Student: One glutamate on a helix of this target, a zinc finger CGNR domain-containing protein, is ringed by aromatic side chains and lysines from a nanobody binder.

The target is: MHLNPYGEDAVKLAADLANRRPADACELTDRCRAAGLVVEGPATPEDLERTGEVLDAWEKVVDTTDEHERAELVNRMLAAAAAYPRMTNHVGTGWHLHYRDAGQPLGGVLFSLIAVGTALHLAGRGVHRLRRCAVTECTTIFADTSRTGRQRYCSPRCANRDAVRRHRARVA

The starting nanobody is: QLQLVESGGGLVQAGGSMRLSCAASGTDSVFYMGWHRQAPGKQRELVAKIVFGIDIYDDSVKGRFTISRDNTKNTVYLQMNSLKVEDTAVYYCAAKTFRRSEETYWGQGTQVTVSS

Modelled complex:
Amino acid sequence: MHLNPYGEDAVKLAADLANRRPADACELTDRCRAAGLVVEGPATPEDLERTGEVLDAWEKVVDTTDEHERAELVNRMLAAAAAYPRMTNHVGTGWHLHYRDAGQPLGGVLFSLIAVGTALHLAGRGVHRLRRCAVTECTTIFADTSRTGRQRYCSPRCANRDAVRRHRARVA
Amino acid sequence: QLQLVESGGGLVQAGGSMRLSCAASGTDSVFYMGWHRQAPGKQRELVAKIVFGIDIYDDSVKGRFTISRDNTKNTVYLQMNSLKVEDTAVYYCAAKTFRRSEETYWGQGTQVTVSS
Repeated sequence: MHLNPYGEDAVKLAADLANRRPADACELTDRCRAAGLVVEGPATPEDLERTGEVLDAWEKVVDTTDEHERAELVNRMLAAAAAYPRMTNHVGTGWHLHYRDAGQPLGGVLFSLIAVGTALHLAGRGVHRLRRCAVTECTTIFADTSRTGRQRYCSPRCANRDAVRRHRARVA
Repeated sequence: QLQLVESGGGLVQAGGSMRLSCAASGTDSVFYMGWHRQAPGKQRELVAKIVFGIDIYDDSVKGRFTISRDNTKNTVYLQMNSLKVEDTAVYYCAAKTFRRSEETYWGQGTQVTVSS
């Protein structure tokens, strides 16, 4: 994503886009470029629509907590991506695996990037390391990159909010 | 270029079951097949879809409806159980292709009427 690596950067972009859906194709383009993705032309309304469908499917993966079911959903996305890996040193930032051909529309690039990146993150870090914040009213998706793999909150702010809630429940 | 042929609608009593079918004809691979519905005086709304191999449901039908796809026939099905009068609508099949993601293809719609 930045400098075009798969895995953690792809999952972070997916979470960013899912947590605040782009309003239009211009915003989608700008946010992808800001994340370090090489975008070879302006996104179209069709790219925005396809990206929305990718995120809808991806959020099902996020919301499926059974590890075997989650892995099966990821495998379905990978099969639909219809890509095979190639090694590349895209923009000179280091060798990595690339699962999509150059010149694809942004919606297709994002699909491949998100599907493969999610698989790499979950396989490499742990199948459970993608979830929503434990604060009920917070719907924020995050990738758990903590040492323990037990991160429950998207941020210290939400952790603090939940602590205050638990204190008030005891006093009541 | 894609054509969608729907079947399976009709009249059913509340609590009953019904199965809709939608066959896609054409050479293009699809990444999206789904069902939408439109009740009289209301906007068209998503019912269920299969997107990149993943089934997704509107909350109003979750647990009662099941979407499935036969890739060898390029056909999507909607199994509707525990039908309610509120499910009465015209049901439309929709599909989107991988090739340059053109416009959404729609079927002509099939009426589902749930009587009390």

Tutor: That is the target's Glu53, numbering each chain sequentially rather than by an antibody scheme. All structures and binding outcomes here are computed predictions, not measurements.

Student: Take I56F with R100F. The binder's Ile56, in CDR2, rests on target Asp56, while Arg100, in CDR3, grazes target Gly103 and Pro105. How does binding change?

Tutor: Predicted binding erodes, so the start remains the incumbent, our best so far. Phe56 spreads over target Asp56, Ala57 and Lys60, and Phe100 meets Thr44 and Pro105. But binder Lys49 loses its salt bridges to target Glu53 and Asp56, which may outweigh the added packing.

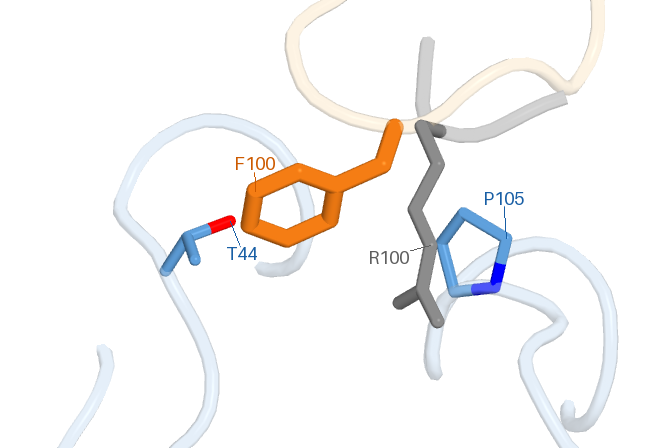
R100F near target Thr44 and Pro105, with the old binder overlaid on the new pose, the old side chain gray, the new orange and target residues blue. These views use one predicted model apiece and draw its polar contacts as dashes; the description keeps to bonds found in a majority of the models.

Student: Does V51L, I54V and S101I gain or lose affinity? In CDR2, Val51 touches target Glu53, and Ile54 lies against target Ala57, Lys60, Leu73 and Met77. CDR3's Ser101 brushes target Glu46.

Tutor: It loses a great deal of predicted affinity, and no reliable pose emerges. Shortening Ile54 may underfill a largely hydrophobic patch, though the substitutions cannot be separated here.

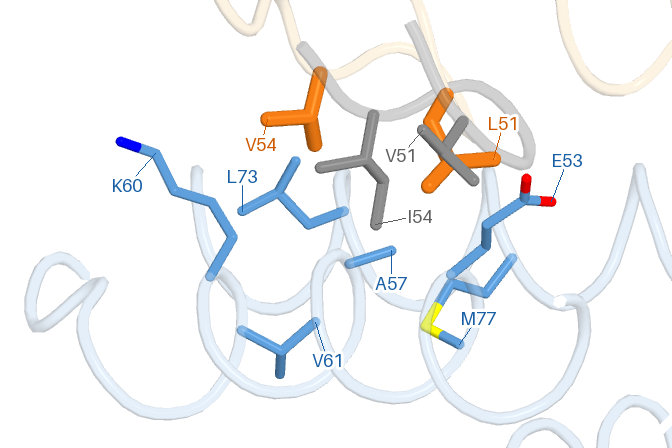
I54V and V51L with target Glu53, Ala57, Lys60, Leu73 and Met77.

Student: Consider I56L alone, at the contact with target Asp56. Does it raise, lower or preserve binding?

Tutor: It raises predicted binding and gives a new incumbent. Leu56 keeps that contact and adds target Lys60. Branching farther from the backbone probably lets leucine reach the lysine's hydrocarbon stem without phenylalanine's bulk.

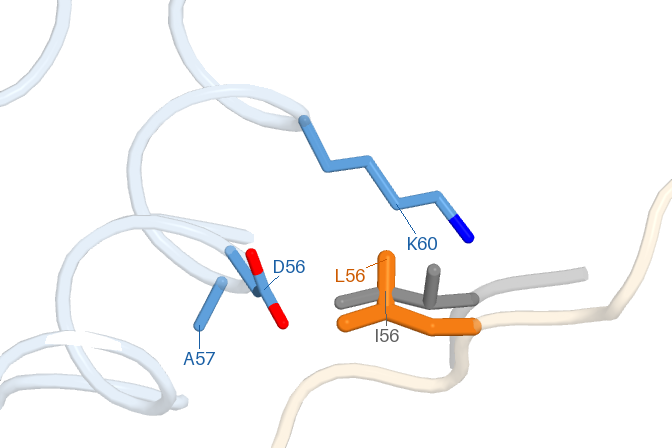
I56L beside target Asp56, Ala57 and Lys60.

Student: Rate F52Y with E102G. CDR2's Phe52 sits against target Arg50, Glu53, Val54 and Phe111. CDR3's Glu102 touches target Glu46 and pairs with Arg50.

Tutor: Beneficial, by prediction, and both carry forward. Tyr52 keeps the ring's contacts except Arg50, Gly102 only skims its old partners, and binder Arg99 gains a backbone hydrogen bond to target Arg50. Glycine may let the loop settle differently, but either substitution could be responsible.

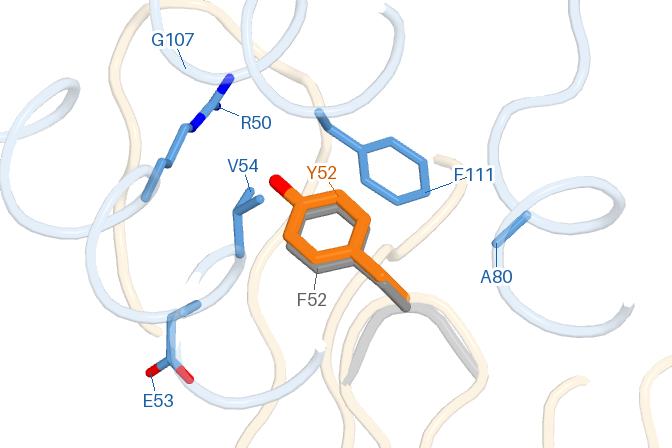
F52Y among target Arg50, Glu53, Val54 and Phe111.

Student: How do V30L, D55E and F98M change binding? CDR1's Val30 has no lasting contact. CDR2's Asp55 forms salt bridges with target Lys60 and Arg76, plus a backbone hydrogen bond to Lys60. CDR3's Phe98 bonds through its backbone to target Arg50.

Tutor: They boost modelled binding, and all join the incumbent. Leu30 stays off the target, and both backbone bonds persist, though Glu55 loses the salt bridges. Binder Tyr52 trades target Glu53 for Ala80 and a hydrogen bond to Arg50, while binder Val51 reaches target Ala57. That reseating may explain the gain.

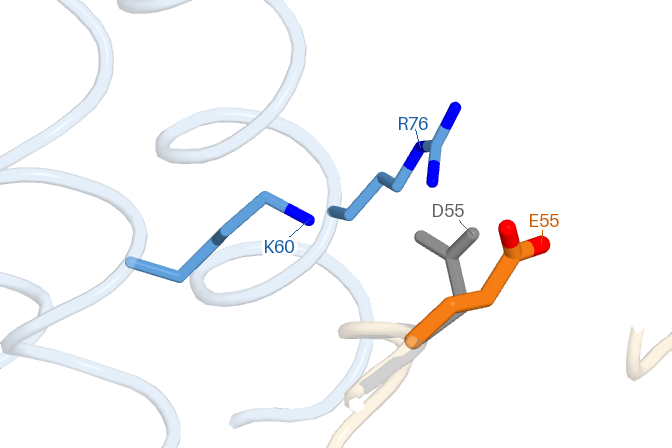
D55E with target Lys60 and Arg76.

Student: Does reverting with Y52F gain or lose affinity? The tyrosine now bonds to target Arg50 and contacts Val54, Ala80 and Phe111.

Tutor: It loses predicted affinity. Phe52 keeps the packing and adds target Glu53, but the Arg50 bond goes, as does binder Glu55's backbone bond. The hydroxyl seems to earn its place.

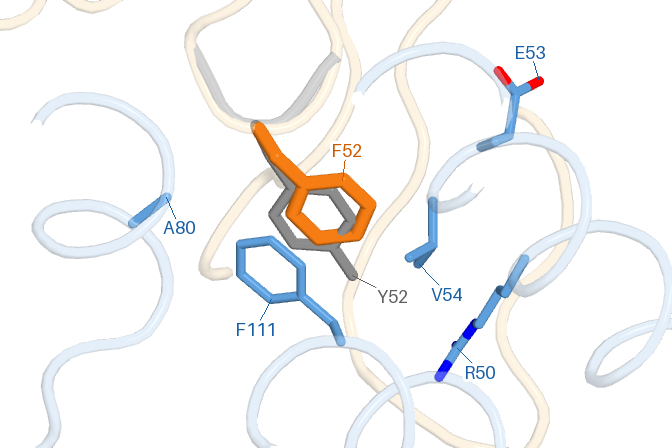
Y52F among target Arg50, Glu53, Val54, Ala80 and Phe111.

Student: Consider K96A, in CDR3, where the lysine forms salt bridges with target Glu49 and Glu53. Is binding raised, lowered or preserved?

Tutor: Lowered sharply, in the prediction. Ala96 merely grazes target Arg50, and binder Tyr52 and Met98 lose their bonds to that arginine, although Gly102 and Thr104 gain some. The paired glutamates apparently need a positive partner.

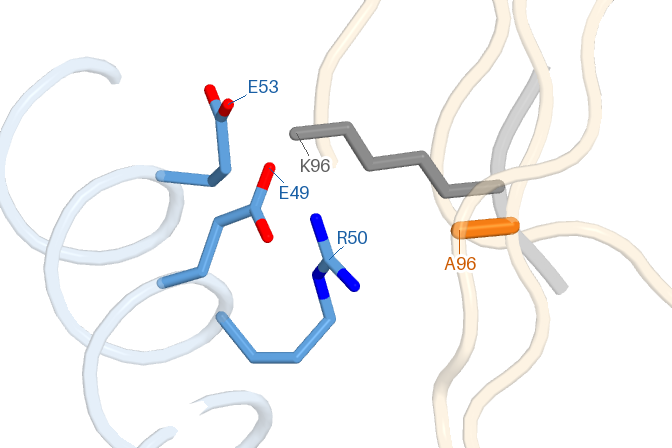
K96A near target Glu49, Arg50 and Glu53.

Student: Rate G53D, I54V and L56K, all in CDR2. Gly53 brushes target Arg76, Ile54 covers the patch around target Leu73 and Met77, and Leu56 leans on target Asp56 and Lys60.

Tutor: Very harmful to expected binding, with no dependable pose to inspect. Plausibly valine covers less of the patch, and the new lysine is repelled by target Lys60.

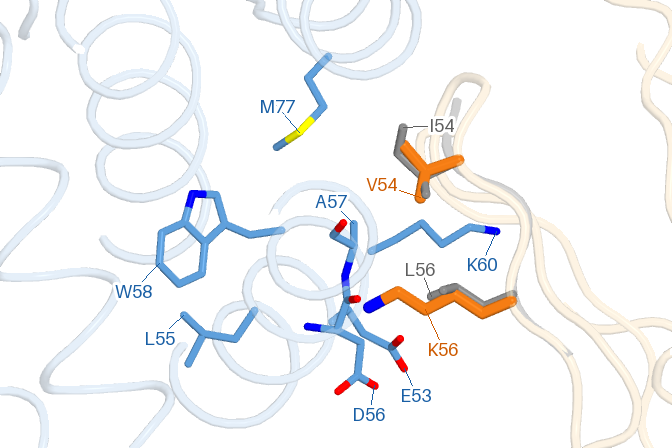
I54V and L56K laid onto the earlier design's pose, near target Asp56, Ala57, Lys60 and Met77.

Student: What do Y32D and K96E do to binding? CDR1's Tyr32 rests on target Glu53, and Lys96 bridges target Glu49 and Glu53.

Tutor: They erode predicted binding severely, leaving the binder's placement uncertain. Both put acids where the target is already acidic, so repulsion is the likely cause.

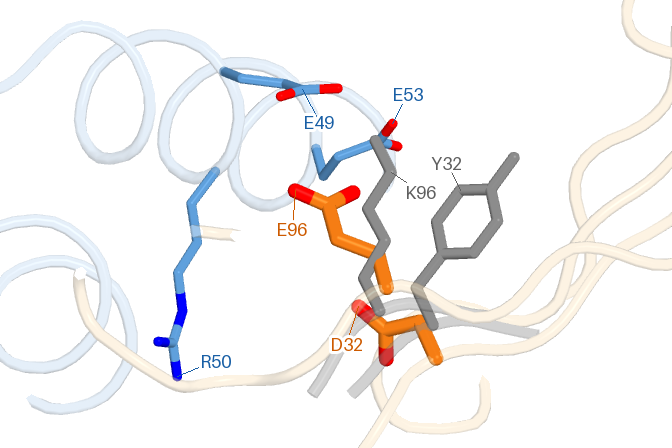
K96E and Y32D laid onto the earlier design's pose, near target Glu49, Arg50 and Glu53.

Student: Is affinity gained or lost with V51L, K96Q and R100D? Val51 touches target Glu53 and Ala57, Lys96 holds the glutamate pair, and Arg100 bonds to the backbone of target Gly103.

Tutor: Much of the computed affinity is lost, and no pose is trustworthy. Removing positive charge opposite an acidic surface probably contributes, as may the larger residue at 51.

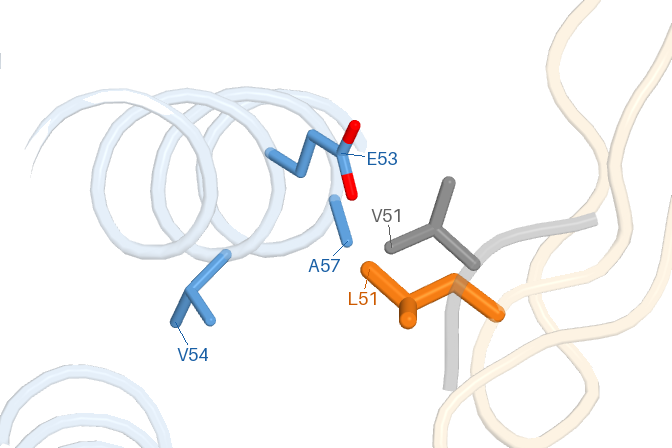
V51L beside target Glu53, Val54 and Ala57.

Student: Consider L56Q with T104E. Leu56 lies on target Asp56 and Lys60, and CDR3's Thr104 just reaches target Glu49. Does binding rise, fall or hold?

Tutor: It is predicted to fall steeply. Gln56 hardly meets its partners, Glu104 has no stable contact, and binder Lys49 loses its bridge to target Asp56. Lost hydrophobic packing and an acid near Glu49 could both matter.

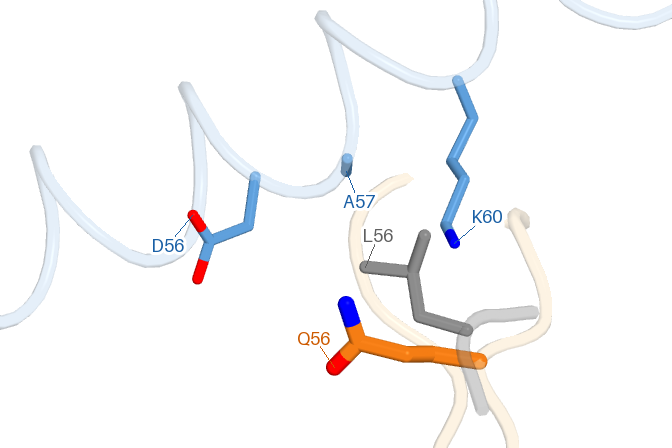
L56Q beside target Asp56, Ala57 and Lys60.

Student: Rate E55W, M98W and R100H. The old residues make backbone-mediated hydrogen bonds with target Lys60, Arg50 and Gly103, respectively.

Tutor: Very harmful, the prediction says. Trp55 finds target Arg76 and Trp98 finds Phe111, but His100 has no steady partner. Those hydrogen bonds all vanish, along with binder Tyr52's, suggesting that the large rings displace the loops.

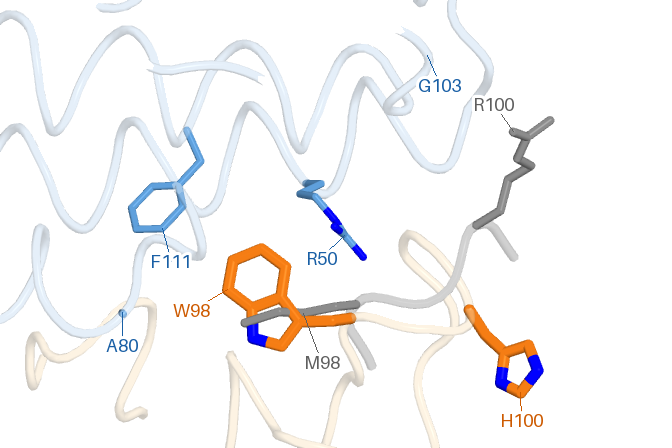
M98W and R100H with target Arg50, Ala80, Gly103 and Phe111.

Student: How does V51L by itself change binding, given valine's seat on target Glu53 and Ala57?

Tutor: It greatly erodes modelled binding. Leu51 touches the same residues, yet binder Phe31, Tyr32 and Lys49 all lose hold of target Glu53. The extra carbon seems to wedge the surfaces apart, which could also account for the earlier designs containing V51L.

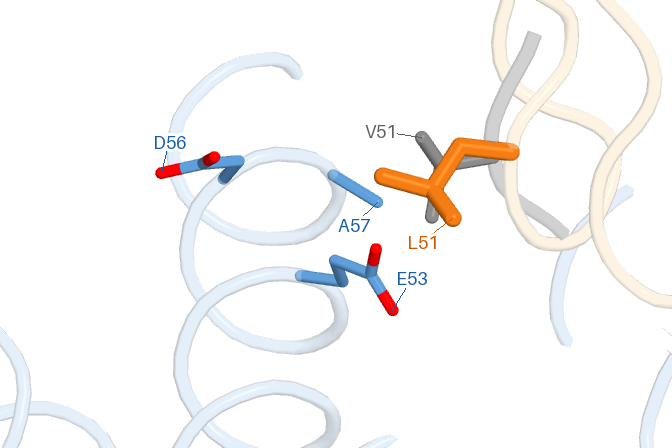
V51L against target Glu53, Asp56 and Ala57.

Student: Does T104R gain or lose affinity? The threonine only brushes target Glu49.

Tutor: Neither; predicted affinity is about conserved, and the incumbent stays. Arg104 forms a salt bridge with Glu49, but the cost of desolvating and ordering a long side chain may cancel the benefit.

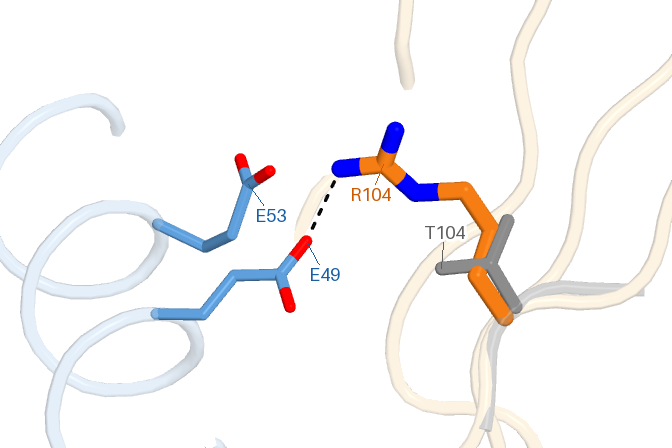
T104R near target Glu49 and Glu53.

Student: Consider Y52F, K96Q and E103Y. Tyr52 bonds to target Arg50, Lys96 pairs with the target glutamates, and CDR3's Glu103 has no regular partner. Which way does binding move?

Tutor: Far down, as computed. Phe52 adds target Ala57 and Met77 but lacks the hydrogen bond, Gln96 makes only glancing contacts, and Tyr103 stays unengaged. Extra packing apparently cannot replace those polar interactions.

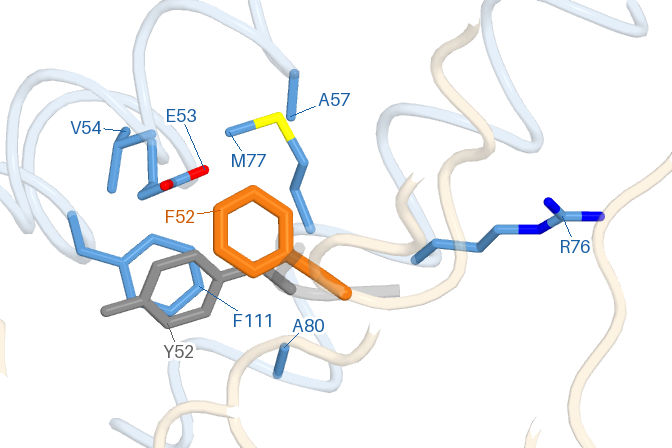
Y52F among target Val54, Ala57, Met77, Ala80 and Phe111.

Student: Rate Y32R, E55D and K96N. Tyr32 touches target Glu53, Glu55's backbone bonds to target Lys60, and Lys96 bridges target Glu49 and Glu53.

Tutor: Harmful, most likely, though the predicted drop is smaller than in other designs lacking Lys96. Asn96 disengages, while Arg32 forms a salt bridge with target Glu53 and Asp55 regains those with Lys60 and Arg76. These may partly compensate.

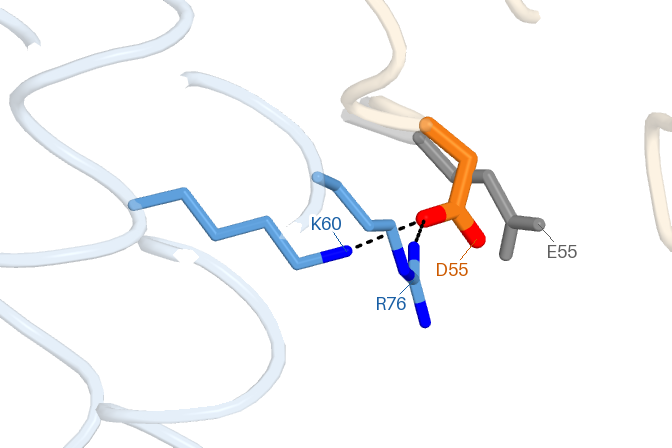
E55D with target Lys60 and Arg76.

Student: How do G53V, M98F and G102R affect binding? Gly53 skims target Arg76, Met98's backbone bonds to target Arg50, and Gly102 grazes target Glu46.

Tutor: They erode expected binding heavily. Val53 engages target Arg76 and Ala80, Phe98 keeps the backbone bond, and Arg102 engages target Glu46. However, binder Tyr52 loses target Arg50, Val54 and Ala80, perhaps crowded out by the neighbouring valine.

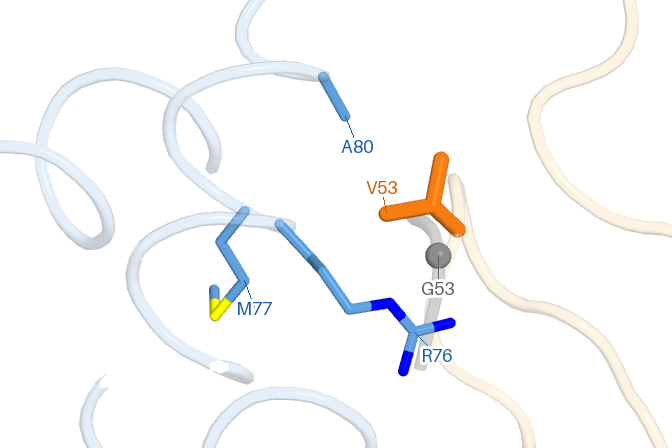
G53V beside target Arg76, Met77 and Ala80.

Student: Which design comes out best overall?

Tutor: The one carrying V30L, F52Y, D55E, I56L, F98M and E102G. It is predicted to bind far better than the start, with a confidently modelled interface.

Its sequence is: QLQLVESGGGLVQAGGSMRLSCAASGTDSLFYMGWHRQAPGKQRELVAKIVYGIELYDDSVKGRFTISRDNTKNTVYLQMNSLKVEDTAVYYCAAKTMRRSGETYWGQGTQVTVSS

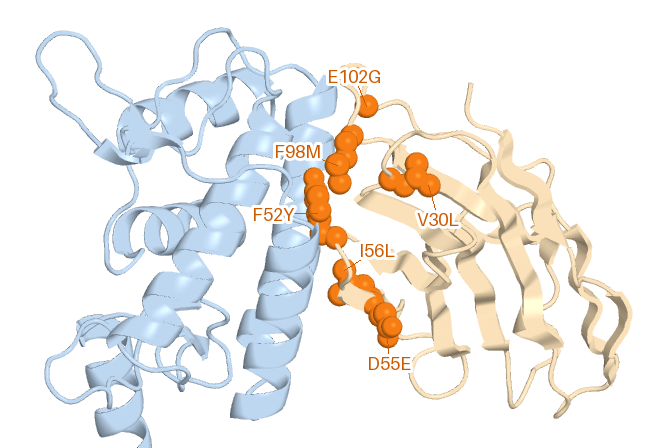
The whole final complex, with the target pale blue, the binder pale orange and side chains that differ from the start as orange spheres.

Student: So what does this target want from a binder?

Tutor: The predictions favor positive charge facing its acidic helix: binder Lys96 for target Glu49 and Glu53, and binder Lys49 for target Glu53 and Asp56, with the binder's Phe31 and Tyr32 packed alongside.

In CDR2 they favor closely fitted side chains: a compact valine at 51, a tyrosine at 52 that both packs and bonds to target Arg50, and leucine at 56. Binder Ile54 on the hydrophobic patch and Gly53 also look worth keeping, as do the backbone-mediated bonds at 55, 98 and 100, though that evidence comes only from combined substitutions.

They disfavor enlarging binder position 51, removing the positive charge at 96 and, less certainly, placing acids opposite the target glutamates, polar residues at 56 or tryptophans at 55 and 98. A new contact is unlikely to help if it unseats those around target Glu53 and Arg50.